# Reading an antibody interface with LEUM_0763, mutant by mutant

The target is the UPF0346 protein LEUM_0763: MRKSDRSFYNWLMTNRNSMAANEVQQFANNAFLDSSFPKQSSDFDELSQYLEENTTYLMSMTTFDEAWSLYNAER

The starting binder is an antibody Fv: VH: EVQLVQSGAEVKKPGSSVKVSCKASGYTFTRRSIHWVRQAPGQGLEWIGEIWPSRGTTKYNQKFKDRATLTVDKSTSTAYMELSSLRSEDTAVYYCARYNIDQPGTGLAVWGQGTLVTVSS VL: DIQMTQSPSSVSASVGDRVTITCKASQSISNYLAWYQQKPGKSPKLLIYKTSNLASGVPSRFSDSGSGTDFTLTISSLQPEDFATYFCQQRSSGSTTFGGGTKVEIK

A model of the two together, with the target as the first chain:
């Protein structure tokens, strides 16, 4: 139950990996270092806006779209 | 509703360039990356690259990085793909596409109608 | 880049047949695979993403399976509207790769 209710950030942190084998893992590693990340949010539009307006560590919004799809499929 | 509407078919000579447009509507243009994919007649799909309109940042298929240029005009919500030094094997339908934001998915859910580019002498 | 080898390149089948299409990655992929259908003169249509998640309006006769390097798309009972070309797609390291396609033709 609570696993399906966790925030996007809390889910994303389970994808951290020092090897950063894919872009979602790289995203997770960078988001960990982003102290301003909206850590309680599960709102797609809020997160999209934040990443577009407040970060520089994404090279493509496609990386977030993929991470969101993985997150949403597990809820 | 989300739509991607592309410019019309083009006939080009070898050695020239083509610039295909893709006008987006129904969503915040800067919020999502636009992908470009081509398909030669009777052939499969070939990814050219992607651009994030907000940043102008691009990623290219290495095959095309020396000849393809992806740009955007944020004021008109339009993405562009320019391919230079055209040859006959560049004859293809060129598509713009983007990921779905309303459904869980890791694929290109919204496609333009395609733009036929014919390269012939 | 990761190469996607799709097989068969074509298959002749009849309405009601079970059709299986495979995609093989040149190395293990951790991202989900997507499948597309394309009819002549039309843009590709997303069918399936990540393990049996059907895109909106896609019939339940379509399913997929696999992980690592080996992936399949199955049409359990082929219908007249299913005669088309099918592609797999993956994305890793910021690069997107499609399989070569499988044309499903009427026998």
């Amino acid at each position: 139950m609570r696993k399906s209710d966790r925030s996007f950030y809390n889910w994303l942190m389970t994808n951290r990996n020092s090897m950063a084998a894919n872009e979602v893992q790289q995203f997770a590693n960078n988001a960990f270092l982003d102290s301003s990340f909206p850590k309680q949010s599960s709102d797609f539009d809020e997160l999209s806006q934040y990443l577009e307006e407040n970060t520089t560590y994404l090279m493509s919004m496609t990386t977030f779209d993929e991470a969101w799809s993985l997150y949403n499929a597990e809820r | 509703e989300v739509q991607l509407v592309q410019s019309g078919a083009e006939v080009k000579k070898p050695g020239s360039s083509v610039k295909v447009s893709c006008k987006a509507s129904g969503y915040t243009f800067t919020r999502r990356s636009i992908h470009w994919v081509r398909q030669a007649p009777g052939q499969g799909l070939e990814w050219i690259g992607e651009i994030w309109p907000s940043r102008g940042t691009t990623k290219y298929n290495q095959k095309f990085k020396d000849r393809a240029t992806l740009t955007v005009d944020k004021s008109t919500s339009t993405a562009y793909m320019e391919l230079s030094s055209l040859r006959s094997e560049d004859t293809a339908v060129y598509y713009c596409a983007r990921y779905n934001i309303d459904q869980p998915g890791t694929g290109l859910a919204v496609w333009g109608q395609g733009t036929l580019v014919t390269v012939s002498s | 880049d990761i190469q996607m080898t799709q097989s068969p390149s074509s298959v002749s089948a009849s309405v009601g047949d079970r059709v299986t299409i495979t995609c093989k990655a040149s190395q293990s992929i951790s991202n989900y695979l997507a499948w597309y259908q394309q009819k002549p003169g039309k843009s590709p249509k997303l069918l399936i993403y990540k393990t049996s998640n059907l895109a909106s309006g896609v019939p339940s006769r379509f399913s997929d399976s696999g992980s690592g390097t080996d992936f399949t798309l199955t049409i359990s009972s082929l219908q007249p509207e299913d005669f088309a070309t099918y592609f797999c797609q993956q994305r890793s390291s910021g690069s997107t790769t499609f399989g070569g396609g499988t044309k499903v033709e009427i026998k």

The site is mostly helical and notably acidic. Target Glu23, Glu52, Asp65 and Glu66 lie among hydrophobic Phe44, Met61 and Leu70 and the hydroxyls of Ser48, Ser60 and Thr62. All three VH CDR loops touch this surface, along with the first and third of VL.

Binder residues carry a VH or VL label, and numbering is sequential along each chain. Every structure and reported effect comes from a computational prediction, not a measurement. Each mutant is built on the running best, initially the starting design.

## 1. VH Y99K

Will VH Y99K let the binder engage the target more strongly?

Result: No, far less strongly, by prediction. VH Tyr99 rests against target Thr62, Asp65 and Glu66 and hydrogen-bonds to Glu66. With lysine, no reliable binding arrangement emerges, suggesting that positive charge cannot substitute for the ring, even beside two acids.

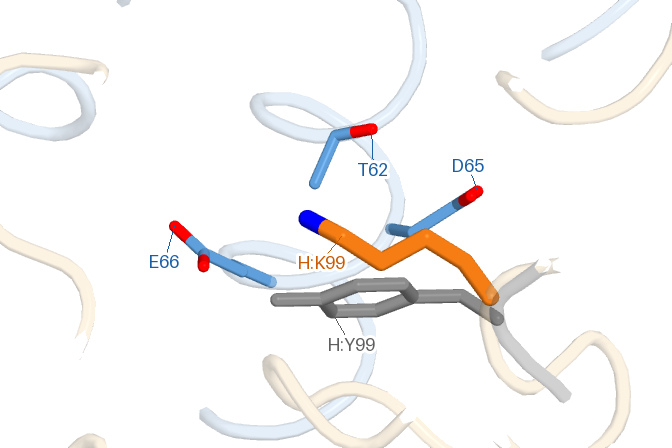
VH Y99K on the earlier pose near target Thr62, Asp65 and Glu66, with the old side chain gray, the new orange and target residues blue. Each close-up shows one of several predicted models, with close polar atoms joined by dashes; only those that persist from model to model count as bonds in the text.

## 2. VH T30Y, VH R32G and VL S93T

How is binding affected by these three replacements?

Result: Very negatively, in the model. VH Thr30 loses its hydrogen bond to target Glu52, and the contacts of VH Arg32, including a salt bridge to target Asp65, disappear. The binder sits differently, with VL Thr93 only grazing the target. No single replacement can be blamed.

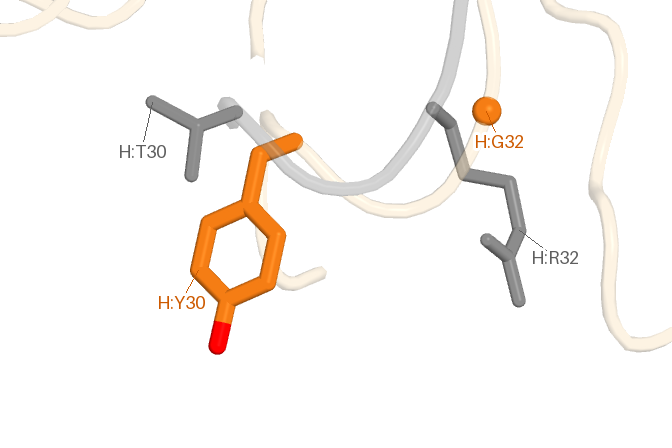
VH R32G and T30Y, with the old binder laid onto the new pose and no target residue near enough to draw.

## 3. VH R32F

Can the VH R32F mutant out-bind the running best?

Result: No, it is predicted to fall far short. VH Arg32 lies against target Phe44 and Met61 while bonding to Ser48 and Asp65. Phenylalanine offers hydrophobic surface but neither polar interaction, which may be why the binder cannot be placed reliably.

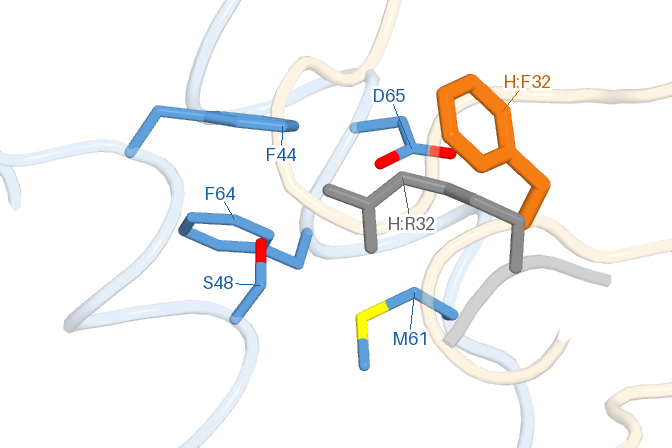
VH R32F on the earlier pose, near target Phe44, Ser48, Met61 and Asp65.

## 4. VH R55S

Would VH R55S strengthen the binder's grip?

Result: No, it greatly weakens the predicted grip. VH Arg55 hydrogen-bonds to the backbone of target Leu51, Glu52 and Thr55. Serine probably cannot span that distance, and it bonds to target Asp45 in a different pose.

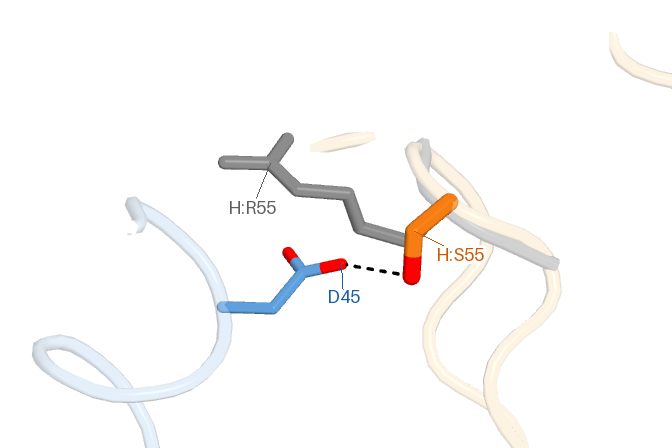
VH R55S beside target Asp45, with the old binder laid onto the new pose.

## 5. VH R32S

Will VH R32S make the binder hold on more strongly?

Result: No, modelled binding is much weaker, with no dependable pose. Serine is polar, but it lacks the reach and charge that let VH Arg32 link target Ser48 and Asp65. Polarity alone seems insufficient.

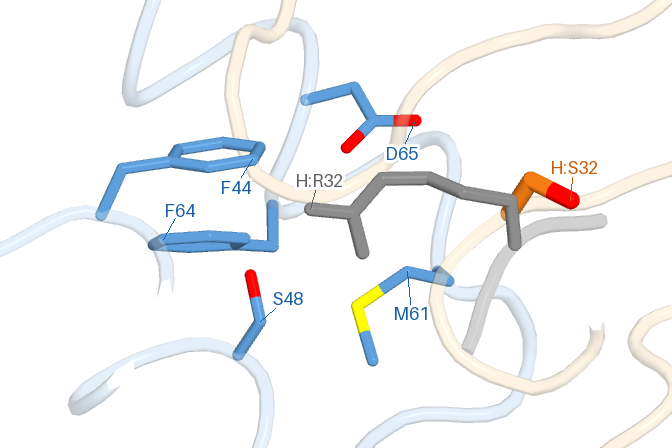
VH R32S on the earlier pose, near target Phe44, Ser48, Met61 and Asp65.

## 6. VH G105V

How does binding respond to VH G105V?

Result: Positively, by prediction, and this mutant becomes the running best. VH Val105 keeps the backbone hydrogen bond that glycine makes to target Ser69, so the contacts do not explain the gain. Valine may restrict the loop's flexibility.

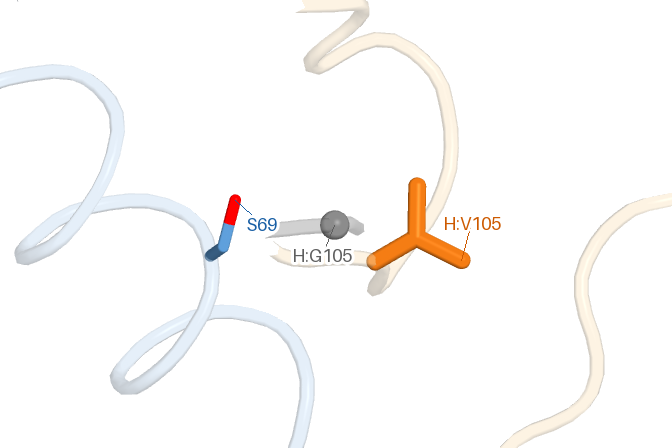
VH G105V beside target Ser69.

## 7. VH R31N, R32N and I101W

Can this triple mutant out-bind the running best?

Result: No, its computed binding falls far short, and its placement is uncertain. The asparagines remove the charges that pair with target Glu52 and Asp65, while tryptophan adds bulk where VH Ile101 meets target Phe44. Any of these could contribute.

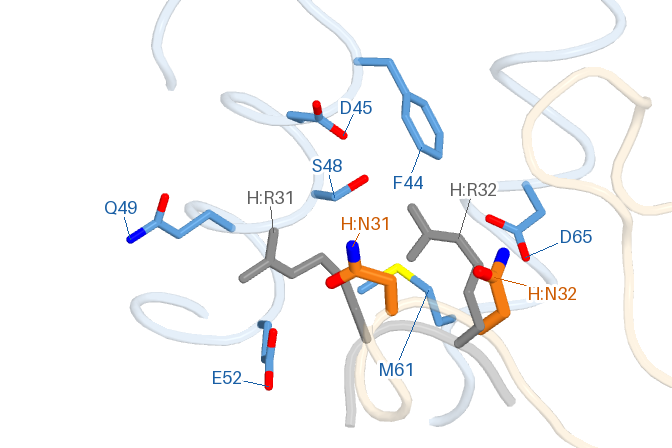
VH R31N and R32N on the earlier pose, near target Phe44, Ser48, Glu52 and Asp65.

## 8. VH R55N

Would VH R55N tighten the hold on the target?

Result: No, the expected hold is far weaker. In the running best, VH Arg55 reaches the backbone of target Leu51, Glu52, Thr55 and Leu58. Asparagine also donates hydrogen bonds but is probably too short from this position, and no convincing pose appears.

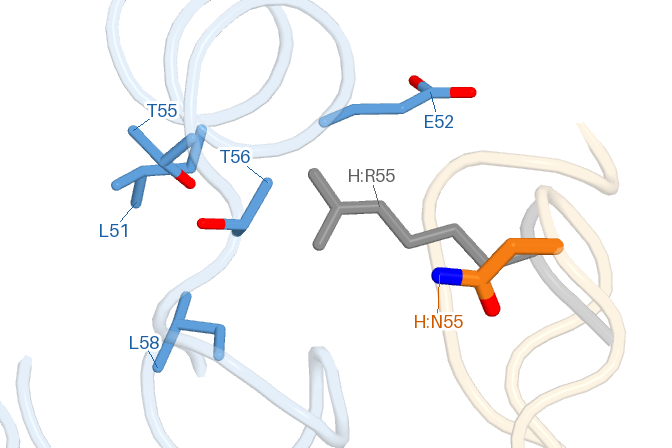
VH R55N on the earlier pose, near target Leu51, Glu52, Thr55 and Leu58.

## 9. VH Y99R

Will VH Y99R let the binder engage more strongly?

Result: No, much less strongly, in the model. The binder adopts another pose, where VH Arg99 pairs with target Glu52. That salt bridge apparently cannot make up for losing tyrosine's fit against target Thr62, Asp65 and Glu66.

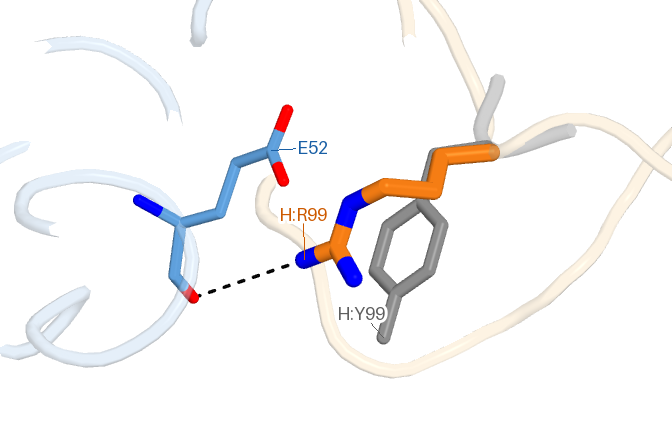
VH Y99R beside target Glu52, with the old binder laid onto the new pose.

## 10. VH R55Y, VH T106Y and VL R91E

How is binding affected by this combination?

Result: Very negatively, by prediction, with no settled pose. VL Arg91 forms salt bridges with target Glu23 and Glu66, so glutamate there plausibly brings repulsion. The tyrosines also replace VH Arg55 and VH Thr106, which touches target Glu66, leaving the causes entangled.

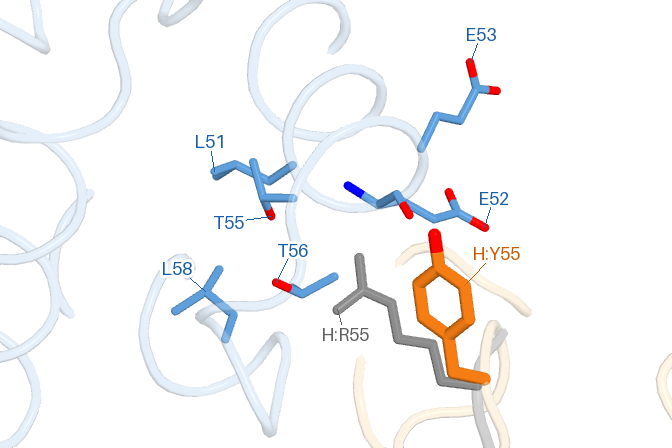
VH R55Y on the earlier pose, near target Leu51, Glu52, Thr55 and Leu58.

## 11. VH R55K, VH Y99R and VL Y32F

Can a mutant with these replacements out-bind the running best?

Result: No, it is expected to fall far short. In a different pose, VH Lys55 pairs with target Asp43 and VH Arg99 with target Glu52, while VL Phe32 lacks tyrosine's contact with target Leu70. VH Y99R is damaging alone, so the other two are hard to judge.

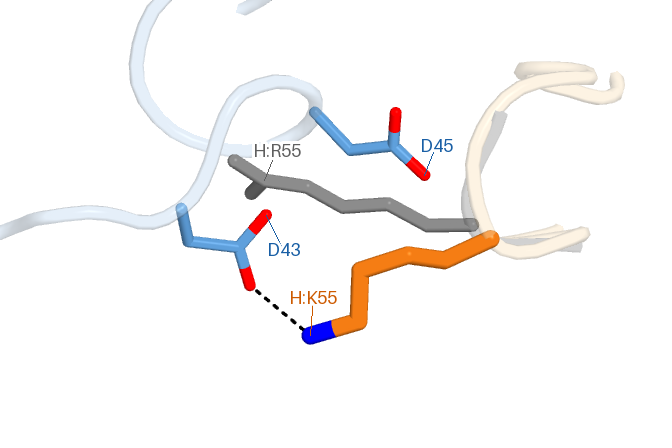
VH R55K near target Asp43 and Asp45, with the old binder laid onto the new pose.

## 12. VH R55V

Would VH R55V strengthen the grip?

Result: No, it sharply weakens the modelled grip and leaves the pose unresolved. Valine's side chain cannot hydrogen-bond to the target backbone as VH Arg55 does, an interaction this running best seems to rely on.

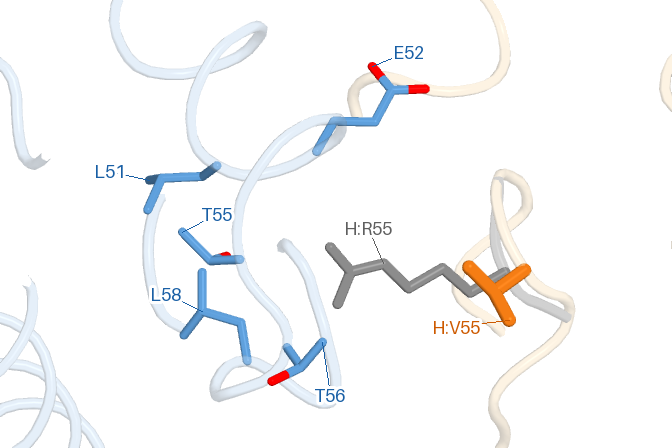
VH R55V on the earlier pose, near target Leu51, Glu52, Thr55 and Leu58.

## 13. VH S33N, VH K59Y and VL G94K

Will these replacements let the binder engage more strongly?

Result: No, predicted engagement is far weaker, without a trustworthy pose. VH Ser33 bonds to target Ser60 and Met61, while VH Lys59 and the backbone of VL Gly94 both hold target Glu23. Crowding or the lost salt bridge could be responsible.

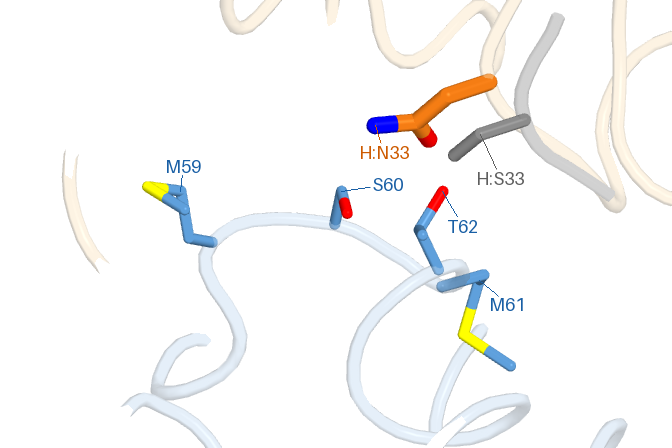
VH S33N near target Met59, Ser60, Met61 and Thr62.

## 14. VH S33T, Y99P and I101P

How does this trio affect binding?

Result: Very negatively, as computed, and no clear pose forms. Losing the VH Tyr99 ring against target Thr62, Asp65 and Glu66 is a plausible cause. However, threonine adds a branch and both prolines constrain the backbone, and these effects are not separated here.

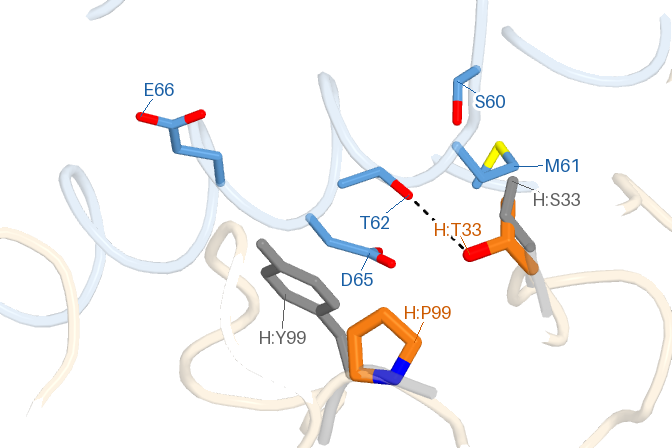
VH S33T and Y99P near target Ser60, Met61, Thr62, Asp65 and Glu66.

## 15. VH R31Y, R32Y and S33T

Can this CDR-H1 mutant out-bind the running best?

Result: No, it falls far short in the prediction and cannot be positioned reliably. Tyrosines cannot reproduce the salt bridges from VH Arg31 and Arg32 to target Glu52 and Asp65. That fits the earlier losses at VH position 32, though all three replacements may matter.

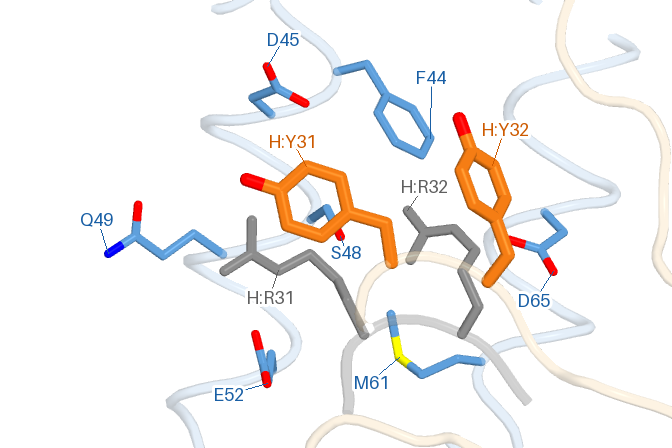
VH R31Y and R32Y near target Phe44, Ser48, Glu52 and Asp65.

## 16. VH I101P

Would VH I101P alone strengthen the grip?

Result: Yes, it strengthens predicted binding and joins VH G105V in the running best. VH Pro101 keeps isoleucine's contact with target Phe44, adds Asp65 and Trp68, and makes backbone hydrogen bonds to target Ser69 and Asn72.

Elsewhere, VH Gln103 gains a bond to target Ser69 as VH Val105 loses its own. VL Ser30 reaches target Ala21, and VH Lys59 lets go of target Glu23. Proline may shape the loop to fit the helix, a benefit invisible in mutant 14.

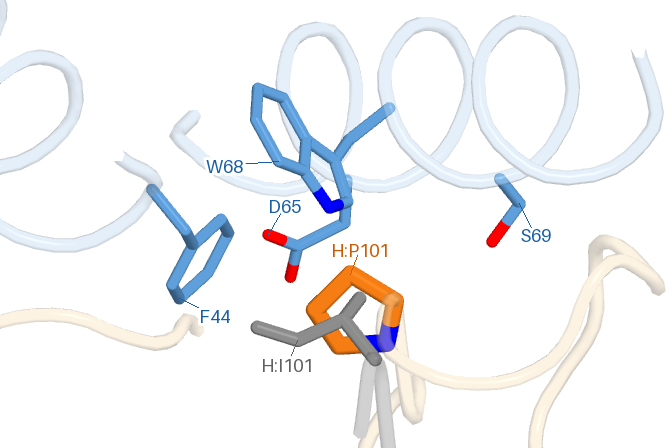
VH I101P near target Phe44, Asp65, Trp68 and Ser69.

## 17. VH R55G, V105G and T106F

Will these three replacements let the binder engage more strongly?

Result: Yes, more strongly, by prediction, and all three carry forward. Where VH Thr106 touches only target Glu66, phenylalanine spreads across Glu23, Thr62, Thr63 and Glu66. The backbones of VH Gly105 and Phe106 bond to target Glu66, and that of VH Gly55 to target Glu52.

The pose shifts. VH Arg31 trades target Glu52 for Asp45, and VH Arg32 leaves target Phe44 and Ser48. The new arrangement apparently does without the long reach of VH Arg55, although no one replacement can take the credit.

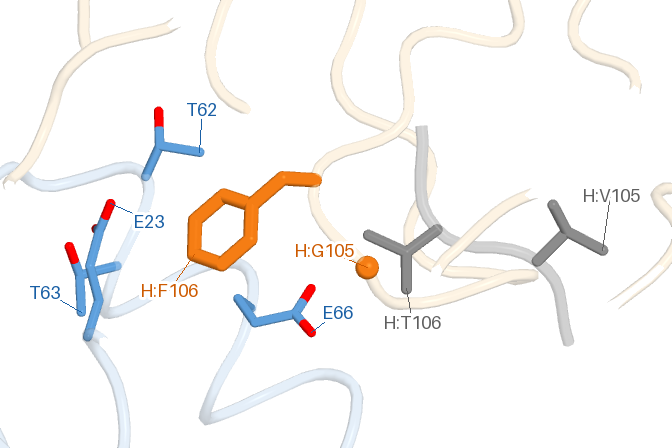
VH T106F and V105G near target Glu23, Thr62, Thr63 and Glu66, with the old binder laid onto the new pose.

## 18. VH G55R

How is binding affected by VH G55R?

Result: Very negatively, in the model, so glycine stays. VH Arg55 regains its bonds to the target backbone, but the pose shifts, breaking the links from VH Arg31 to target Asp45 and from VH Ser33 to target Thr62. Arginine seems to favor an arrangement that suits the earlier CDR-H3 better than the present one.

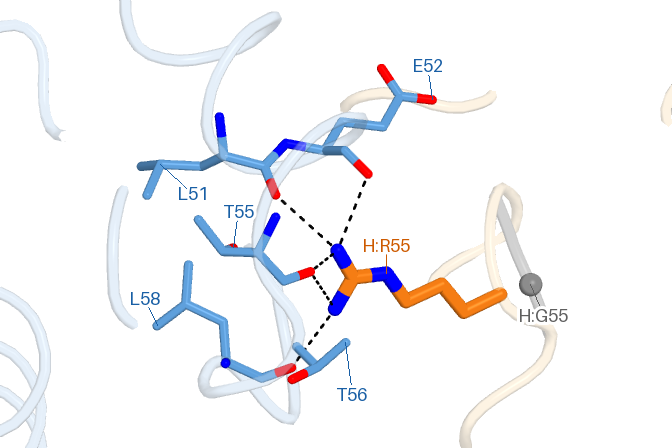
VH G55R near target Leu51, Glu52, Thr55 and Leu58, with the old binder laid onto the new pose.

## What this target wants

The best design overall is mutant 17: VH: EVQLVQSGAEVKKPGSSVKVSCKASGYTFTRRSIHWVRQAPGQGLEWIGEIWPSGGTTKYNQKFKDRATLTVDKSTSTAYMELSSLRSEDTAVYYCARYNPDQPGFGLAVWGQGTLVTVSS VL: DIQMTQSPSSVSASVGDRVTITCKASQSISNYLAWYQQKPGKSPKLLIYKTSNLASGVPSRFSDSGSGTDFTLTISSLQPEDFATYFCQQRSSGSTTFGGGTKVEIK

It differs from the start by VH R55G, I101P and T106F. It is predicted to bind far better, with a confidently modelled interface.

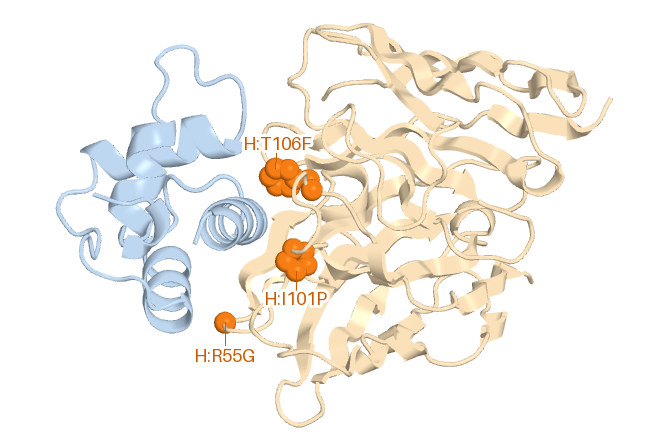
The final complex, with the target pale blue, the binder pale orange and side chains that differ from the start as orange spheres.

The predictions favor aromatic rings laid against the helices: VH Trp52 on target Phe44, Met61 and Phe64, and VH Tyr99 and Phe106 around target Thr62 and Glu66. Arginines supply matching charges, with VH Arg31, VH Arg32 and VL Arg91 meeting target Asp45, Asp65 and Glu23, respectively. Polar VH Ser33, His35 and Glu50 hydrogen-bond to target Thr62.

Backbone shape appears to matter too. Proline is favored at VH position 101, perhaps for loop geometry, since it has no steady target contact in the final pose. Glycines at VH positions 55 and 105 offer backbone hydrogen bonds to target Glu52 and Glu66.

The predictions argue against replacing VH Arg32, or trading VH Tyr99 for a positive charge simply because the site is acidic. VH position 55 depends on context: arginine beats serine, asparagine and valine in the earlier designs, but glycine is strongly preferred to arginine alongside the final CDR-H3.